Scientist: The target is an acylphosphatase from Eubacteriaceae: MKRVRLIVEGRVQGVGFRWFTKELAIRYGLTGDVKNNYDSTVEINAQGEDEAIDEFIEKLYEGPNRFAKVENIRAREIEPVEKEKDFDVILL

The starting nanobody, numbered sequentially along its chain rather than by an antibody scheme, is: DVQLVESGGGLVQPGGSLRLSCAASGRTSSIYAMGWFRQAPGKEREFIGAIRWNGGGTYYAVSEKGRFTISRDNSKNTLYLQMNSLRPEDTAVYYCAARGKRRFSSSPEKYDYWGQGTLVTVSS

The predicted pose of the binder on its target:
Amino acid sequence: MKRVRLIVEGRVQGVGFRWFTKELAIRYGLTGDVKNNYDSTVEINAQGEDEAIDEFIEKLYEGPNRFAKVENIRAREIEPVEKEKDFDVILL
Amino acid sequence: DVQLVESGGGLVQPGGSLRLSCAASGRTSSIYAMGWFRQAPGKEREFIGAIRWNGGGTYYAVSEKGRFTISRDNSKNTLYLQMNSLRPEDTAVYYCAARGKRRFSSSPEKYDYWGQGTLVTVSS
């Protein structure tokens, strides 16, 4: 069990990336959230099994469609949280 | 195959900085990711962080707490570890490792190639 914070850089806003992230997180059994940052990056907090987190990160590079392009992901392990049950898209 | 050679280790005072290098040679086109590990006396090998070799992406373990920066120079096939604010507990043999599989991993058993290590001693 681990938690990561990811900062995703590239053409990742306005291309369906946050919903792609949620669907992928559900597929891998992960909890957390995803939001757009004002600097055009996407920020993800994801928690789950170690191997599932690793696979999730690799799948993010594929993107939801040909209009999305992940150029860089900066990942950092952070302290896990208890009792998180869902993966939320934050819409602000 | 792939050969990895670390350099830049040595004795440094607490609060100091040190930059480690890892030169890769051989079949370097097969490298997907490279990373840094360390092993203090009597302890297990500890993951520090990794970088995707063919595209931007970094991954840092919780324990390094923002004091270390991983970077690379693809023209020289060289991985770097910049270590700042060093403390005595950072004393360890530092290993460079490379992985040919398509993903990051913090697990040492997932890495295919290893350097012989470079000793970093932090002491006054």
């Amino acid at each position: 069990m681990k938690r990561v914070r990811l900062i995703v850089e590239g053409r990742v806003q306005g291309v369906g990336f946050r919903w792609f992230t949620k669907e992928l997180a559900i597929r891998y059994g992960l909890t957390g959230d995803v939001k757009n940052n004002y600097d055009s990056t996407v920020e993800i907090n994801a928690q789950g099994e170690d191997e599932a987190i690793d696979e999730f990160i690799e799948k993010l590079y594929e993107g939801p469609n040909r209009f999305a392009k992940v150029e860089n992901i900066r990942a950092r392990e952070i302290e896990p949280v208890e009792k998180e049950k869902d993966f939320d898209v934050i819409l602000l | 195959d792939v050969q990895l050679v670390e350099s830049g280790g040595g004795l440094v005072q607490p609060g100091g900085s040190l930059r480690l290098s890892c030169a890769a040679s051989g079949r370097t086109s097969s490298i997907y990711a490279m990373g840094w590990f360390r092993q203090a006396p009597g302890k297990e090998r500890e993951f520090i962080g990794a970088i995707r070799w063919n595209g931007g992406g970094t991954y840092y373990a919780v324990s390094e707490k923002g004091r270390f920066t991983i970077s690379r120079d693809n023209s020289k096939n060289t991985l770097y570890l910049q270590m700042n604010s060093l403390r005595p507990e950072d004393t360890a043999v530092y290993y460079c490792a490379a992985r040919g599989k398509r993903r990051f991993s913090s697990s040492p058993e997932k890495y295919d190639y290893w350097g012989q290590g470079t000793l970093v001693t932090v002491s006054s």

Colleague: All structures and outcomes here are computed rather than measured, so real binding may differ.

Scientist: What happens if we change the binder's threonine 58 to lysine, in CDR2?

Colleague: That edit is predicted to be strongly deleterious. Thr58 forms backbone-to-backbone hydrogen bonds with the target's Ile73 and Ala75, like neighbouring strands in a sheet. With lysine, the binder cannot be placed reliably. Lysine has the same backbone groups, so its long, charged side chain is the likely problem. The starting design remains the baseline.

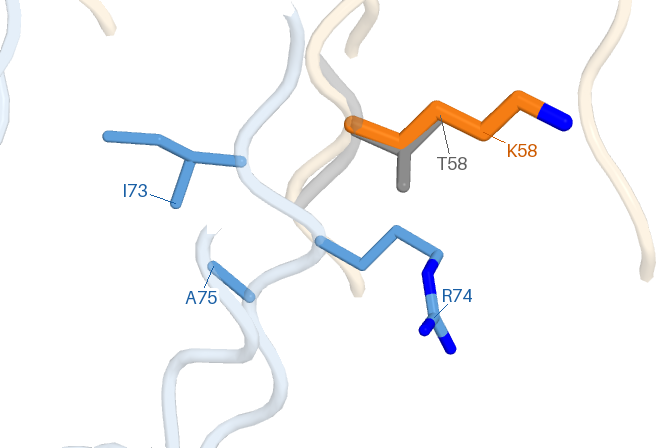
Threonine 58 to lysine, with the old side chain gray, the new one orange, and target residues Ile73, Arg74 and Ala75 blue. The close-ups each come from a single predicted structure, whose polar contacts are dashed; a bond that most other predictions lack is treated as absent in the text.

Scientist: What about proline 108 to alanine, in CDR3?

Colleague: The predicted effect is positive, and this candidate becomes the baseline. Neither residue touches the target consistently, so contacts don't explain the gain. Proline restricts the backbone, and removing it may let the loop settle differently.

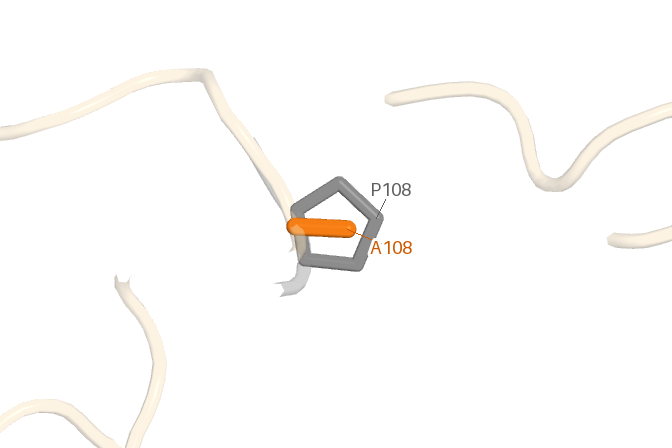
Proline 108 to alanine, with no target residue near enough to draw.

Scientist: And threonine 58 to alanine?

Colleague: It is predicted to be deleterious, so threonine stays. Ala58 keeps the backbone bond to the target's Ala75 but loses the one to Ile73. The binder's Gly56 also loses its bonds to target residues Tyr61 and Ile73. Threonine favors extended strands, and alanine may support this stretch less well.

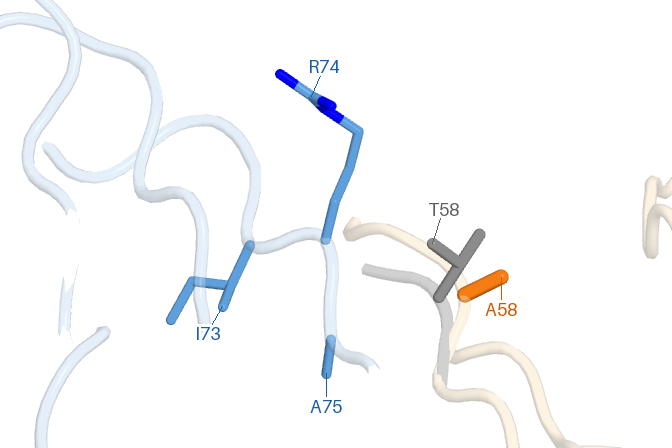
Threonine 58 to alanine, beside the target's Ile73, Arg74 and Ala75.

Scientist: How does arginine 103 to asparagine fare, in CDR3?

Colleague: This edit is predicted to be beneficial and joins the baseline. Arg103 lies against the target's Glu55 and forms a salt bridge with it, whereas Asn103 only grazes the target's Ile57, Glu58 and Tyr61. The binder's Arg102 takes over the bridge to Glu55, and its Ser105 gains a hydrogen bond to target Asp54. Meanwhile, binder residues Tyr32 and Arg52 let go of Glu58. The gain may come from this rearrangement along the acidic helix more than from asparagine's own contacts.

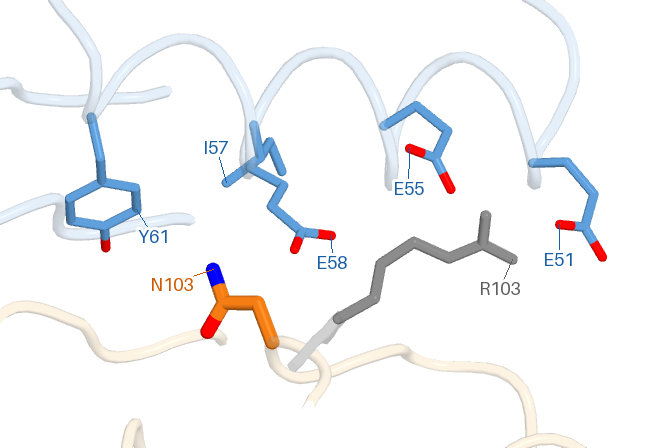
Arginine 103 to asparagine, with the target's Glu51, Glu55, Ile57, Glu58 and Tyr61.

Scientist: In the same loop, what does lysine 110 to leucine do?

Colleague: It is predicted to be neutral, leaving the baseline unchanged. Lys110 forms a salt bridge with the target's Glu51, while leucine merely brushes the target's Asp54. The bridge seems to add little, as is common where water competes for charged groups.

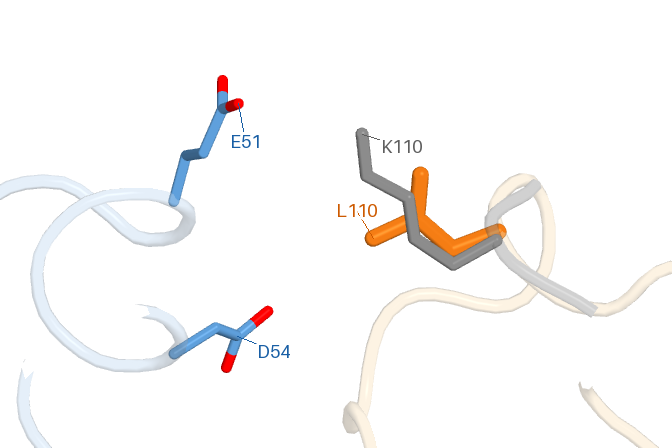
Lysine 110 to leucine, near the target's Glu51 and Asp54.

Scientist: Suppose we change asparagine 103 to lysine.

Colleague: The predicted effect is negative, so we keep asparagine. In place of its light contacts, lysine rests against the target's Glu55 and pairs with its charge, much as arginine does. The binder's Tyr32 and Arg52 regain target Glu58, but its Arg102 loses Glu55 and its Ser105 loses Asp54. In this baseline, a long positive side chain appears to restore the earlier, less favorable arrangement.

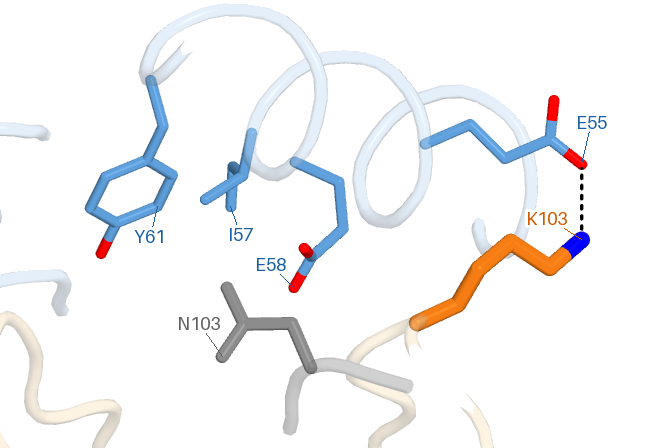
Asparagine 103 to lysine, with the target's Glu55, Ile57, Glu58 and Tyr61.

Scientist: What about its neighbour, arginine 102 to alanine?

Colleague: That is predicted to be neutral and isn't carried forward. Alanine gives up salt bridges to the target's Glu55 and Glu58. However, Glu58 gains a salt bridge from the binder's Arg52 and a hydrogen bond from its Asn103, which may compensate.

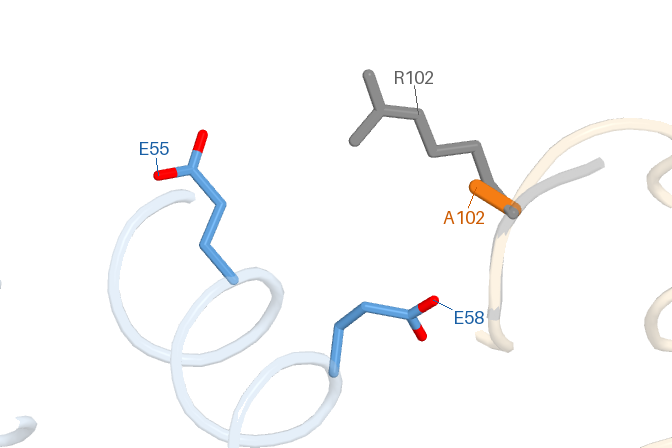
Arginine 102 to alanine, beside the target's Glu55 and Glu58.

Scientist: Back in CDR2, how does tyrosine 59 to glutamine turn out?

Colleague: The predicted effect is strongly negative, and the baseline stands. Tyr59 nestles against the target's Val4, Ala75 and Glu77 while hydrogen bonding to its Lys2 and Glu77. The glutamine candidate has no dependable placement on the target. Glutamine can form hydrogen bonds too, but probably cannot replace the ring's broad surface and reach.

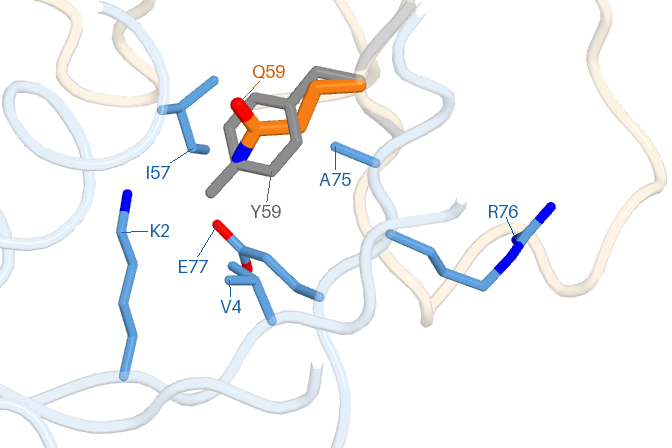
Tyrosine 59 to glutamine, with the target's Lys2, Val4, Ile57, Ala75, Arg76 and Glu77.

Scientist: And alanine 33 to isoleucine, in CDR1?

Colleague: It is predicted to be strongly beneficial, giving us a new baseline. Neither residue makes lasting contact with the target, but other binder residues adjust. Arg52 regains its salt bridge to target Glu58, Asn103 settles against that same glutamate, and Tyr59 meets target Ile57. The binder's Arg102, Ser105 and Ser106 lose their links to the target's Glu55, Asp54 and Lys2, respectively. The bulkier hydrophobic side chain may brace the binding loops from within the nanobody.

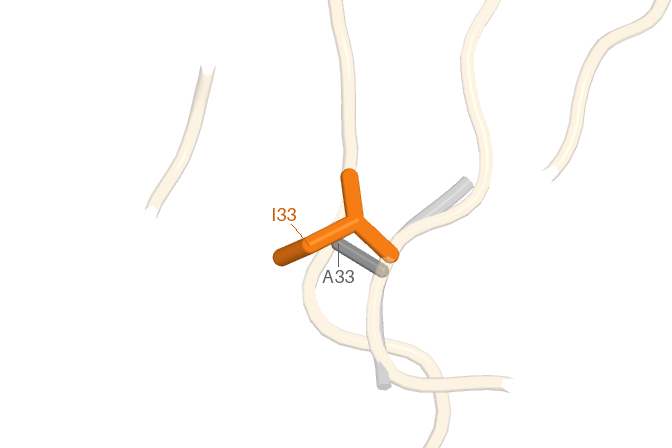
Alanine 33 to isoleucine, with no target residue close enough to show.

Scientist: What comes of glycine 57 to alanine, in CDR2?

Colleague: That edit is predicted to be strongly deleterious, so glycine stays. The Gly57 backbone hydrogen bonds to the target's Asn72, and with just one added methyl group no convincing complex emerges. There may be no room for a side chain, or the loop may need backbone angles that only glycine adopts easily.

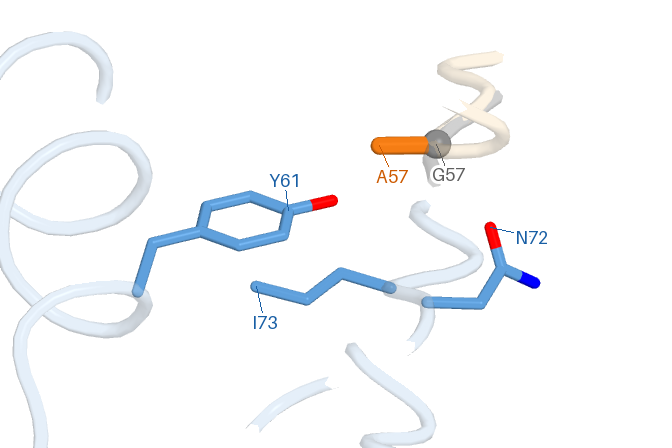
Glycine 57 to alanine, near the target's Tyr61, Asn72 and Ile73.

Scientist: How about glycine 100 to serine, in CDR3?

Colleague: This one is predicted to be neutral, and the baseline holds. Neither residue engages the target steadily, and the loop apparently accommodates a small side chain here.

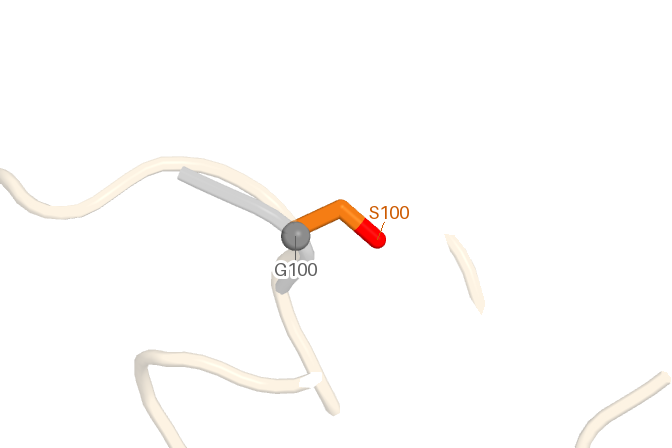
Glycine 100 to serine, with no target residue within drawing range.

Scientist: What if we now change asparagine 103 to arginine, the original residue?

Colleague: The predicted effect is neutral, so Asn103 remains. Arginine trades contact with the target's Glu58 for contact with its Asp54 and Glu55, including a salt bridge to the latter. Asparagine's earlier advantage is no longer evident with Ile33 in the binder, which suggests that this position's preference depends on its surroundings.

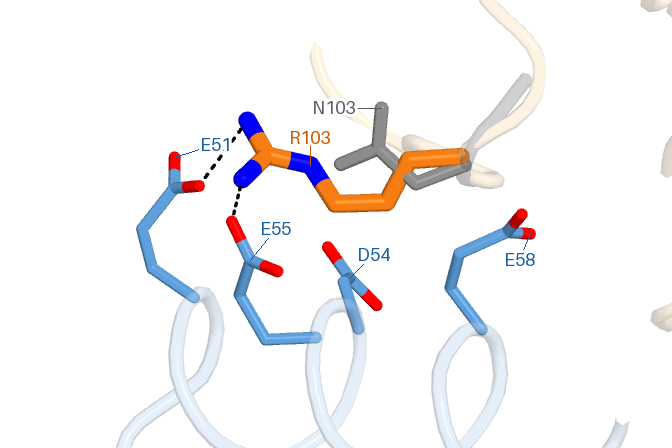
Asparagine 103 to arginine, with the target's Glu51, Asp54, Glu55 and Glu58.

Scientist: What does glycine 56 to serine do, in CDR2?

Colleague: It is predicted to be neutral and isn't adopted. Serine preserves both of glycine's backbone hydrogen bonds, to the target's Tyr61 and Ile73. Those bonds apparently don't require glycine.

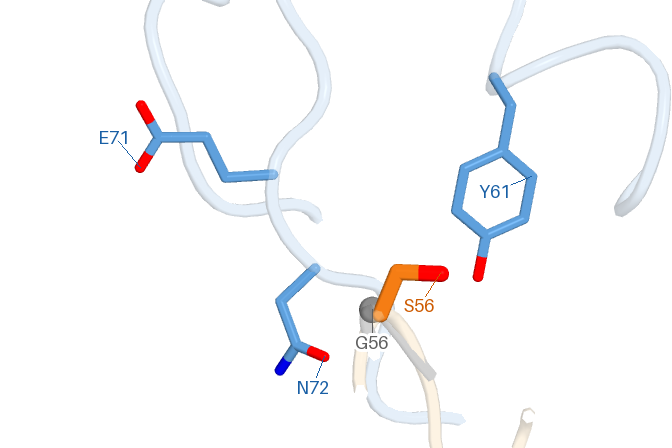
Glycine 56 to serine, beside the target's Tyr61, Glu71 and Asn72.

Scientist: And glycine 57 to glutamate?

Colleague: Here the predicted effect is strongly negative, and we keep the baseline. Where glycine bonds to the target's Asn72, glutamate leaves the binder's whole position uncertain. Since uncharged alanine does likewise, crowding or backbone shape is a likelier cause than charge alone.

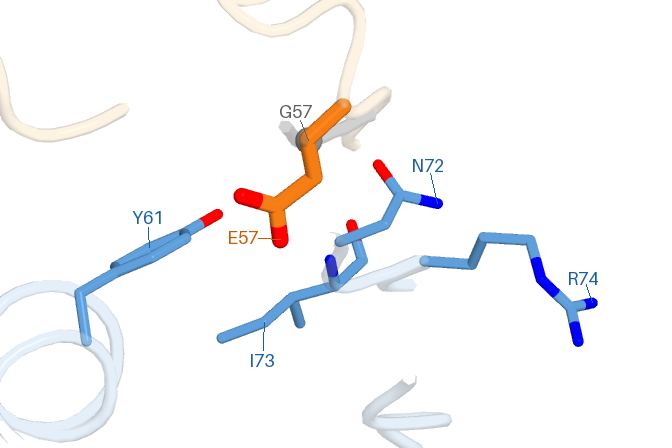
Glycine 57 to glutamate, with the target's Tyr61, Asn72, Ile73 and Arg74.

Scientist: How does threonine 58 to arginine fare?

Colleague: It is predicted to be strongly deleterious and is set aside. The binder shifts along the target's strand: residue 58 pairs with Glu71 and Ile73 instead of Ile73 and Ala75, and also bonds to the target's Tyr61 and Asn72. The binder's Tyr59 and Tyr60 move onto Ile73, its Gly56 loses both backbone bonds, and its Arg52 leaves Tyr61. The new contacts apparently don't make up for the displaced pairing.

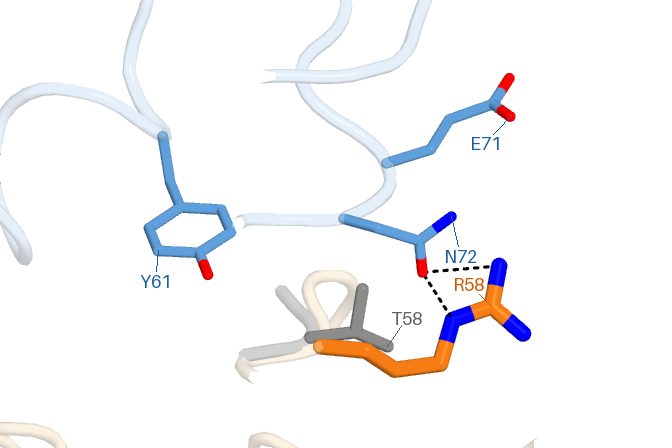
Threonine 58 to arginine, near the target's Tyr61, Glu71 and Asn72.

Scientist: What about glycine 56 to glutamine?

Colleague: The edit is predicted to be neutral, so Gly56 stays. The backbone bonds to the target's Tyr61 and Ile73 persist, and glutamine also leans against target Glu71. There seems to be room for a longer side chain, but little reward.

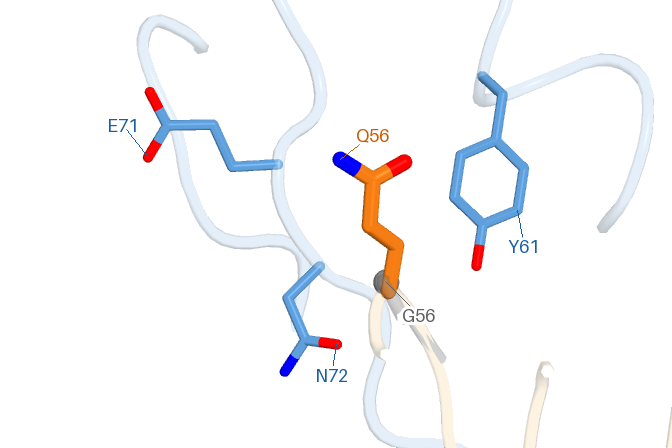
Glycine 56 to glutamine, with the target's Tyr61, Glu71 and Asn72.

Scientist: And threonine 58 to glutamine?

Colleague: Its predicted effect is neutral, and the baseline is unchanged. Glutamine keeps the backbone pairing with the target's Ile73 and Ala75 and adds a hydrogen bond to its Asn72. Length alone therefore seems not to explain the lysine and arginine results. Their positive charge may be unwelcome near the target's Arg74, while alanine may offer the strand too little support.

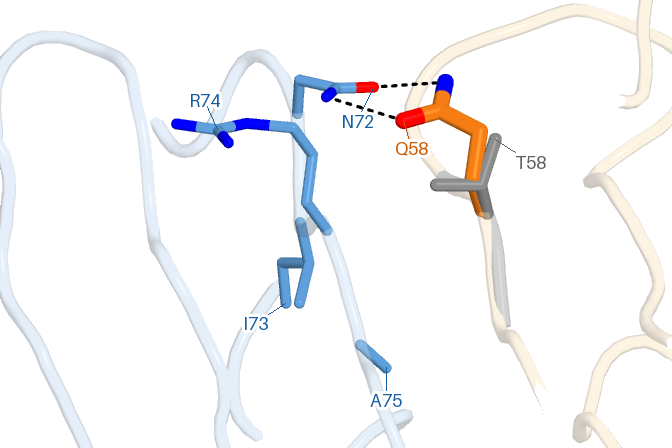
Threonine 58 to glutamine, beside the target's Asn72, Ile73, Arg74 and Ala75.

Scientist: Which candidate is best overall?

Colleague: The one combining proline 108 to alanine, arginine 103 to asparagine and alanine 33 to isoleucine. Together these edits are predicted to be strongly beneficial relative to the start, and the interface is modelled with confidence. Its sequence is: DVQLVESGGGLVQPGGSLRLSCAASGRTSSIYIMGWFRQAPGKEREFIGAIRWNGGGTYYAVSEKGRFTISRDNSKNTLYLQMNSLRPEDTAVYYCAARGKRNFSSSAEKYDYWGQGTLVTVSS

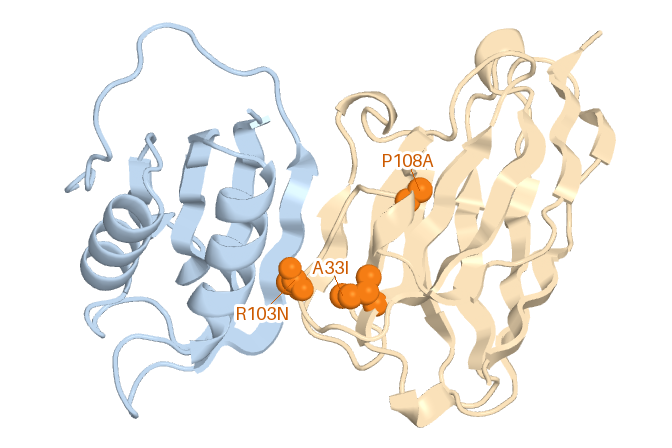
The whole final complex, with the target pale blue, the binder pale orange, and side chains that differ from the start as orange spheres.

Scientist: So what does this target want from a binder?

Colleague: The predictions favor backbone pairing between binder residues 56 to 60 and the target strand from Asn72 to Glu77. That stretch does best with glycine at 57, an uncharged polar threonine or glutamine at 58, and tyrosine at 59 for both hydrophobic contact and hydrogen bonds. Position 56 accepts glycine, serine or glutamine. The binder's framework residues Tyr60 and Val62 extend the contact across the target's Arg76, Glu77 and Ile78.

On the target's acidic helix, the favored design meets Glu58 with the binder's Arg52, Arg102 and Asn103, although individual CDR3 salt bridges look dispensable. Away from direct contact, the predictions favor isoleucine at binder position 33 and alanine at 108, probably for their influence on loop shape. They argue against adding a side chain at 57, placing alanine or a positive charge at 58, losing the ring at 59, or assuming that a positive charge at 103 helps just because the helix is acidic.